# Mutating a minibinder against a Nocardioides MarR family regulator

Target, a MarR family transcriptional regulator from Nocardioides: MARQGWNEIGRLFVQELLAQTSTGEATALTVADSIDMDEAESANLMAWLAGERLVCEVENPDASYCDPYTTGPIVATARGRAFAESGMVPDGPAMGWPNAWDQLSKSW

Starting binder, 75 residues: PTPLEQFKQKAIDMLEEHKHDEKTLKFVYHLFMAELRGIHEMAEKEGMTELAERTREVAEEVEEVYEKYMEELNQ

Here is the predicted structure of the unmutated complex.
């Protein structure tokens, strides 16, 4: 179980994402480089962050869907900003992020 | 095409798109493998044997494409 580990490194990721997006665009890879994460680590972390609705892609302004398969610009959501400040994933209504299981289990 | 086949094709298309960019290729590959691993684990847990088998086959196809492009990059 890496849930506590995800919170700690996820917080660092979102904090760096906020820093980068304050002055320009950021991608998962530009953030990962700044905090010394390799590609496998950053990919697994992005899947978790998107699933928790902490980050989402800039090109999709509808925060109800966050595509973790993006190589393009990303931003922190309101949930992600609260997470970066507190280190805890906020309770309350998460926007529905259908993971691949939710989509495929219904019709595959 | 079925939704799982659409997922496979998206993964393969993104690997091909970034086949000349080792860093992005690795990121994309691991992203799709994390999702496929999750699907496979849940399909097995729920007793959906055919979905579990097809998901494993998709993962093998995606890995084969990734390994091909990684070999080409490392020449």
């Amino acid at each position: 179980m890496a849930r506590q580990g995800w919170n700690e490194i996820g917080r660092l990721f979102v904090q760096e994402l906020l820093a980068q997006t304050s002055t320009g665009e950021a991608t998962a890879l530009t953030v990962a480089d700044s905090i010394d994460m390799d590609e496998a680590e950053s990919a697994n972390l992005m899947a978790w962050l998107a699933g928790e609705r902490l980050v989402c892609e800039v090109e999709n302004p509808d925060a109800s869907y966050c595509d973790p398969y993006t190589t393009g610009p990303i931003v922190a959501t309101a949930r992600g900003r609260a997470f970066a400040e507190s280190g805890m994933v906020p309770d309350g209504p998460a926007m529905g992020w259908p993971n691949a299981w939710d989509q495929l289990s219904k019709s595959w | 095409p079925t939704p799982l086949e659409q997922f496979k094709q998206k993964a393969i298309d993104m690997l091909e798109e970034h086949k000349h960019d080792e860093k992005t290729l690795k990121f994309v590959y691991h992203l799709f493998m994390a999702e496929l691993r999750g699907i496979h684990e849940m399909a097995e847990k729920e007793g959906m044997t055919e979905l579990a088998e097809r998901t494993r086959e998709v993962a093998e196809e995606v890995e084969e494409v990734y390994e091909k492009y990684m070999e080409e990059l490392n020449q």

The binder's first two helices met target residues L29, D33, E39 to N44, and the D67 to Y69 loop. Its N-terminus, the end of helix 2 and helix 3 lay against target W101, L104 and W108. All structures and binding changes here were computed, not measured. Each variant was made from, and compared with, the best design so far, called the parent.

## 1. I39->D/R56->E

With I39->D/R56->E, the modelled interface deteriorated. Binder I39, on helix 2, had touched target W101 and L104, whereas aspartate reached only L104. Position 56 made no steady contact either way, and neither mutation could be singled out.

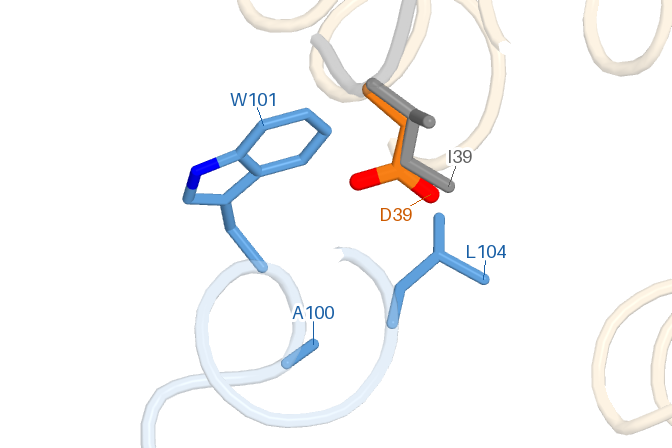
I39->D near target A100, W101 and L104, with the old side chain gray, the new one orange and the target blue. Each close-up shows one of several predicted models, with close polar atoms joined by dashes; the text counts only contacts that most of the models share.

## 2. A34->Q/M42->I

A34->Q/M42->I was predicted to bind far more weakly, and could not be placed reliably. In the parent, A34 grazed target N44 and M42 rested on target W101. Branched isoleucine may have fitted the indole less well than flexible methionine.

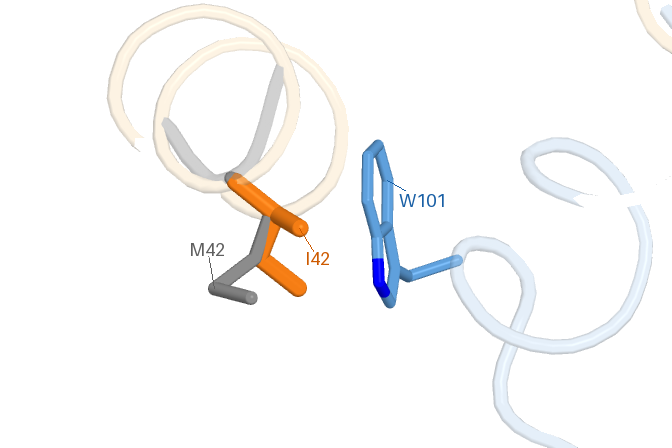
M42->I and target W101, overlaid on the parent's pose.

## 3. V28->H/E46->L

V28->H/E46->L made the modelled interface much worse and left the pose uncertain. Binder V28 had only brushed target T71, while E46 lay against target W101. A bulkier, polar residue at 28 or the lost charge at 46 could have been responsible.

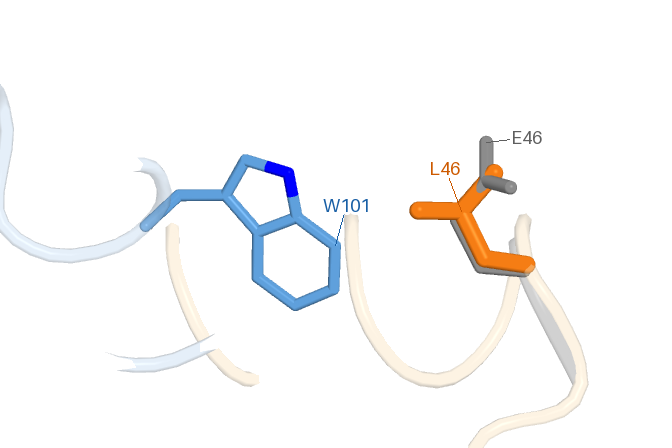
E46->L and target W101, superimposed on the parent's pose.

## 4. M14->F/H18->N

Predicted binding fell sharply with M14->F/H18->N, which gave no trustworthy pose. On helix 1, M14 had contacted target Y69 and H18 had skimmed target T71. A rigid phenyl ring may have crowded that loop.

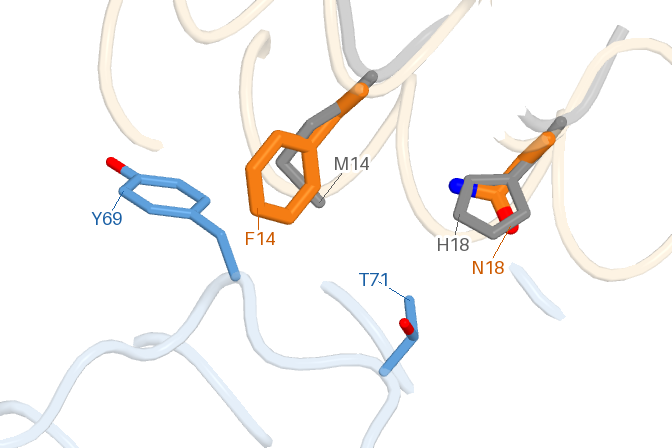
M14->F/H18->N beside target Y69 and T71.

## 5. K23->R/E35->G

K23->R/E35->G was predicted to bind much more tightly and became the parent. Arginine kept lysine's salt bridges to target D33 and E39, and added contact with target L29 and a hydrogen bond to its backbone. Its broad guanidinium group can serve several acceptors at once. Glycine gave up most of E35's contact with target Y69, but removing that acid may also have helped against an acidic target.

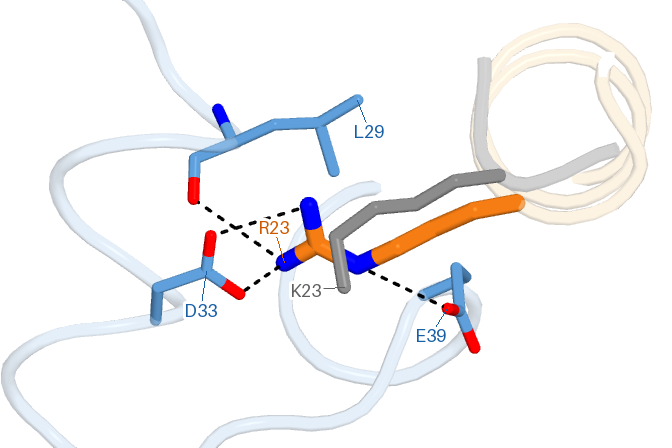
K23->R with target L29, D33 and E39.

## 6. K10->E/M14->F

K10->E/M14->F caused a steep deterioration of the modelled interface, with no dependable pose. Binder K10 had formed a salt bridge with target D67, which glutamate would be expected to repel. Phenylalanine again replaced M14, which had lain against target Y69 and T70.

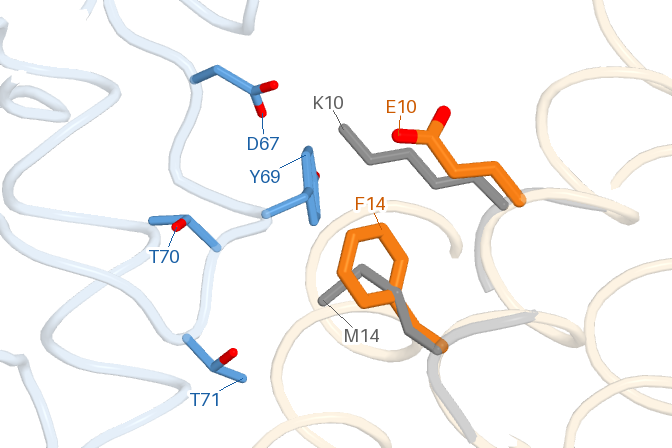
K10->E/M14->F on the parent's pose, near target D67, Y69, T70 and T71.

## 7. R23->H/I39->V

R23->H/I39->V was predicted to bind more weakly. The pose changed: histidine, shorter and mostly neutral, hydrogen-bonded to target D67 and touched Y69, abandoning target D33 and E39. Binder V39 met target A100, W101 and L104, apparently without compensating.

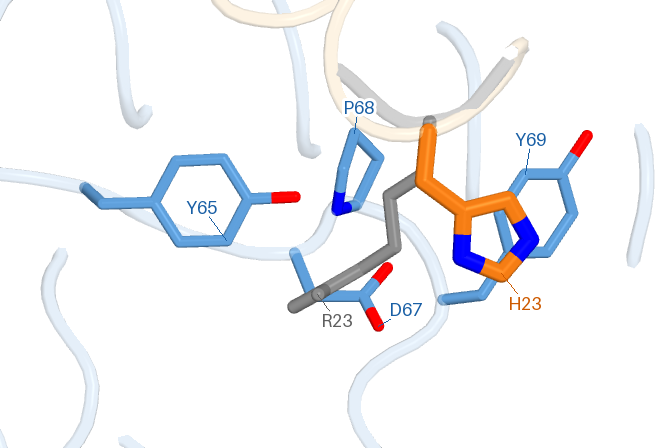
R23->H near target Y65, D67, P68 and Y69, with the parent laid onto the new pose.

## 8. T2->Y/F27->I

For T2->Y/F27->I, the modelled interface deteriorated greatly and the placement was unreliable. Binder T2 had hydrogen-bonded to the backbone of target W108. F27 had spanned target A28, L29, E39, S42, A43 and T71, a patch probably too wide for isoleucine.

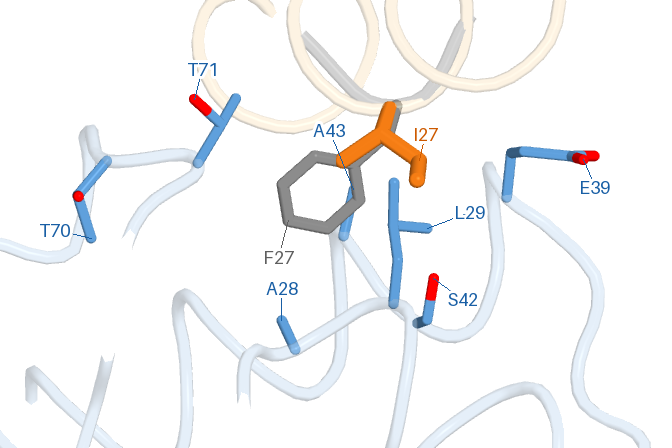
F27->I on the parent's pose, among target A28, L29, E39, S42, A43, T70 and T71.

## 9. M14->R/R23->F

Far weaker binding was predicted for M14->R/R23->F, with no credible pose. Phenylalanine could supply neither of R23's salt bridges to target D33 and E39, and arginine put a charge where M14 had met target Y69.

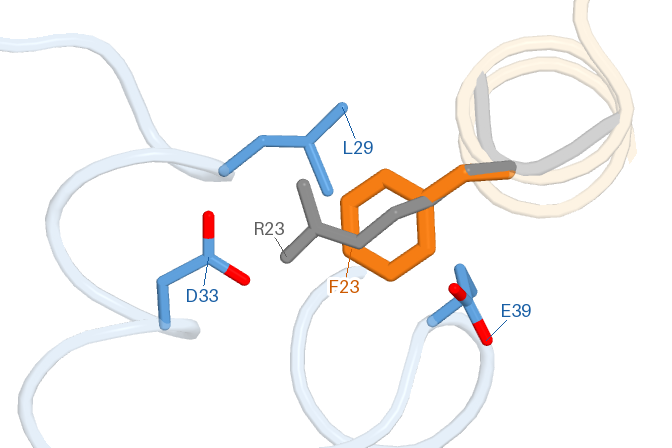
R23->F overlaid on the parent's pose, with target L29, D33 and E39.

## 10. F7->K/R23->Y

F7->K/R23->Y severely worsened the modelled interface, leaving its geometry in doubt. The binder lost the F7 ring that had touched target Y69. Tyrosine at 23 offered a hydroxyl but no positive charge for the target's acids.

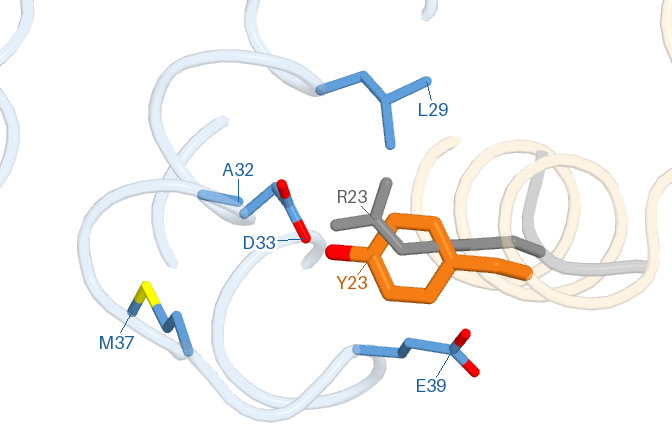
R23->Y near target L29, A32, D33, M37 and E39.

## 11. R23->T/F27->W

R23->T/F27->W was predicted to bind much more weakly and found no convincing pose. Threonine was uncharged and probably too short to reach target D33 and E39, while tryptophan may have overfilled the space F27 occupied.

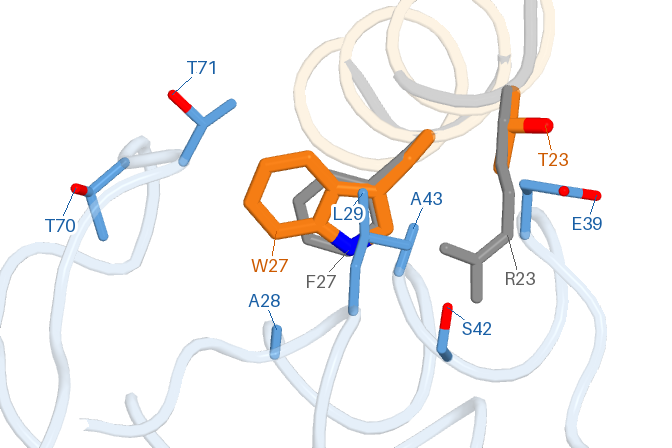
R23->T/F27->W on the parent's pose, near target A28, L29, E39, S42, A43, T70 and T71.

## 12. L31->V/R54->F

The modelled interface deteriorated sharply with L31->V/R54->F. Valine kept leucine's contacts with target A43, P68 and Y69 but lost target M46, while F54 touched target W108 as arginine had. Binder F7 also left target Y69 and K10 lost its salt bridge, suggesting that the shorter side chain unsettled neighbouring contacts.

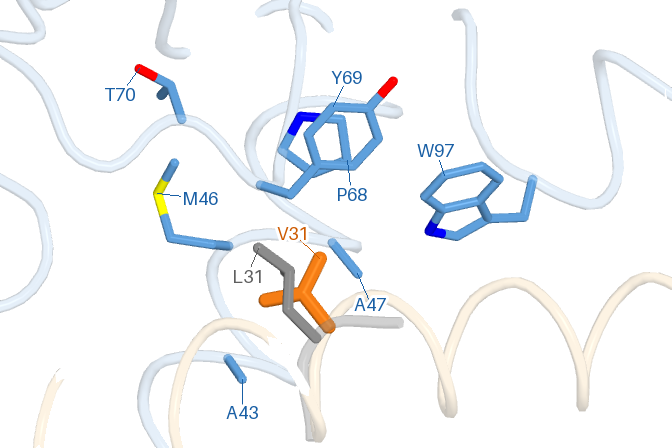
L31->V among target A43, M46, A47, P68, Y69, T70 and W97.

## 13. A34->M/A43->V

A34->M/A43->V weakened predicted binding. Both larger helix 2 residues made fuller contact, M34 with target N44 and A47, and V43 with target W101. However, binder T2 lost target W108 and R23 lost its backbone hydrogen bond, so the bulk may have displaced the binder.

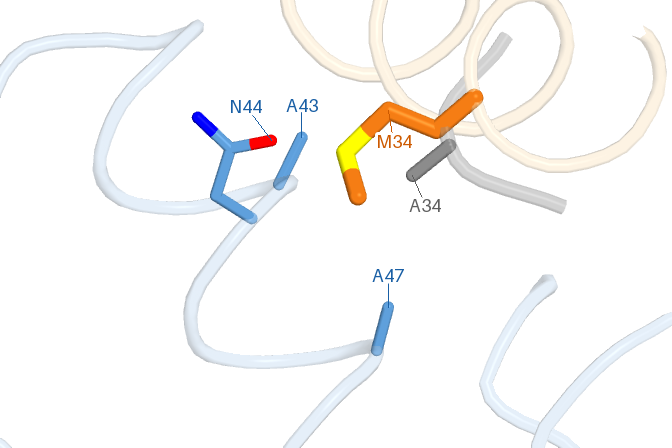
A34->M beside target A43, N44 and A47.

## 14. K26->H/G38->L

With K26->H/G38->L, the binder was predicted to bind more weakly. H26 added a hydrogen bond to target E39, and L38 settled against target W97. Losing lysine's charge beside an acid, and R23's hydrogen bond to target L29, may have outweighed those gains.

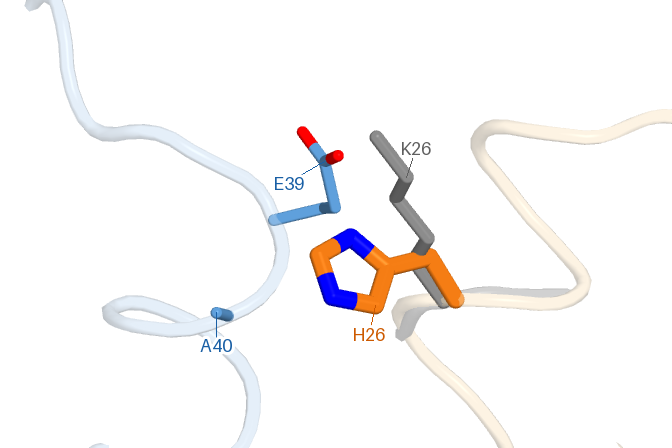
K26->H with target E39 and A40.

## 15. P3->V/A43->F

The modelled interface worsened with P3->V/A43->F. Binder V3 traded proline's contact with target S107 for W101, against which F43 also pressed. Binder M48 lost W101 and T2 lost its hydrogen bond to target W108, so the new contacts seemed mainly to displace existing ones.

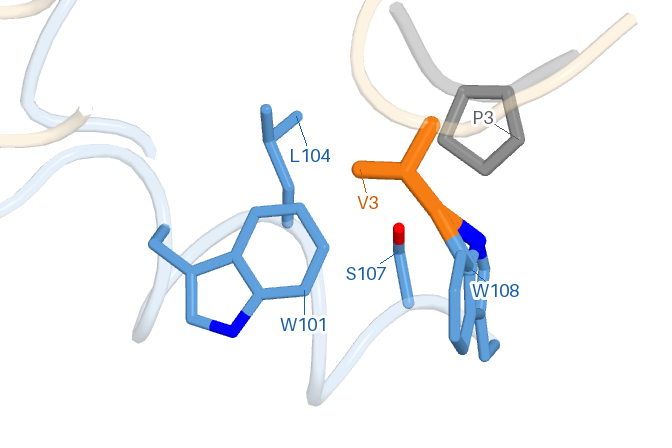
P3->V near target W101, L104, S107 and W108.

## 16. K10->R/I39->D

K10->R/I39->D improved the modelled interface and became the parent. Arginine retained the salt bridge to target D67 and added a hydrogen bond to the backbone of target Y69. D39 touched target L104, as isoleucine had. Since I39->D also appeared in the less favorable variant 1, arginine was the likelier contributor, though it was never tested alone.

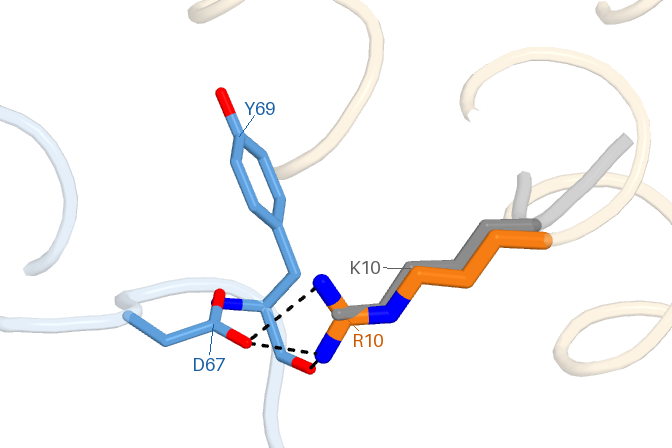
K10->R with target D67 and Y69.

## 17. P3->A/F27->M

Predicted binding dropped greatly with P3->A/F27->M. Methionine kept most of F27's contacts but missed target T71, and binder L31 lost target M46 and A47. The N-terminus gained backbone hydrogen bonds to target S107, which apparently could not make up for a less well filled central patch.

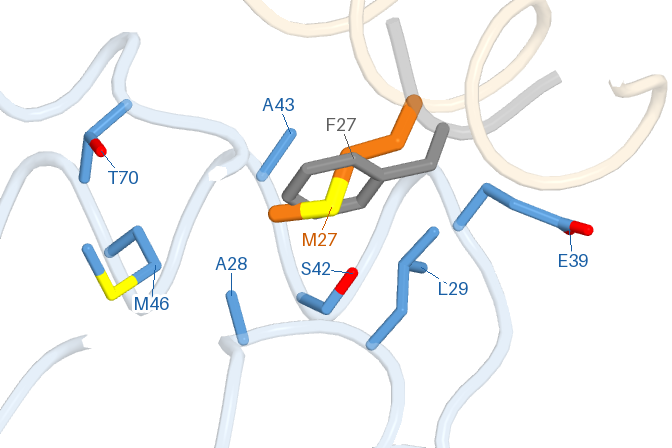
F27->M among target A28, L29, E39, S42, A43, M46 and T70.

## 18. F27->L/D39->N

F27->L/D39->N was predicted to bind far more weakly. Leucine reached only target L29 and A43, and binder T2 and P3 lost target W108. N39 kept aspartate's contact with target L104, making the missing ring the more plausible cause.

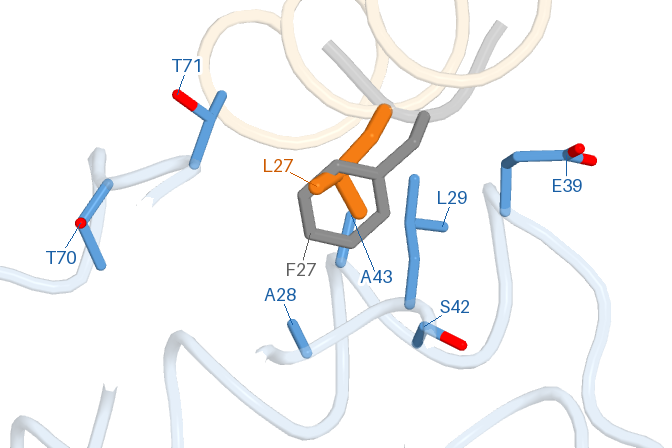
F27->L among target A28, L29, E39, S42, A43, T70 and T71.

## What the predictions favor

The best design was variant 16, carrying K10->R/K23->R/E35->G/I39->D. Its modelled interface was confident and far better than the starting one.

Final binder: PTPLEQFKQRAIDMLEEHKHDERTLKFVYHLFMAGLRGDHEMAEKEGMTELAERTREVAEEVEEVYEKYMEELNQ

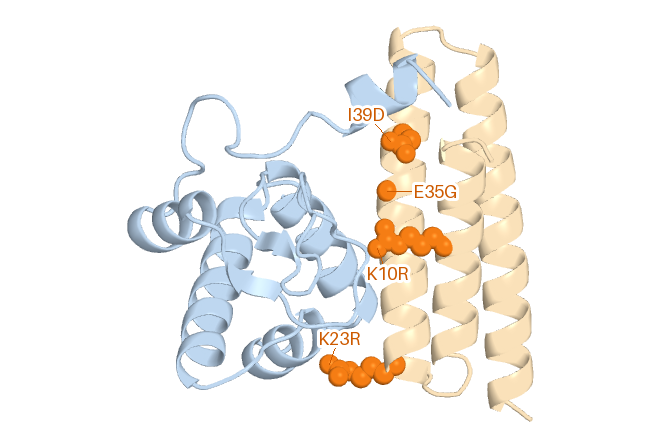
The final complex, target pale blue and binder pale orange, with changed side chains as orange spheres.

Mutations always came in pairs, so preferences at single positions remain inferences. The predictions favored arginine at binder positions 23 and 10, each pairing with target acids (D33 and E39, or D67) while hydrogen-bonding to the target's backbone. At the centre they favored phenylalanine at 27, between target L29 and A43, and leucine at 31, reaching target M46 and Y69. Nonpolar F7 and F32 flanked target Y69, while binder P3, L4, M42, M48 and L51 covered the patch around target W101, L104 and W108. Glycine at 35 and aspartate at 39 were tolerated.

The predictions argued against removing positive charge at binder 10, 23 or 26, resizing F27, shortening L31, replacing M14, or enlarging 34, 38 and 43. Extra contact was of little use when it came with the loss of these central packing and polar interactions.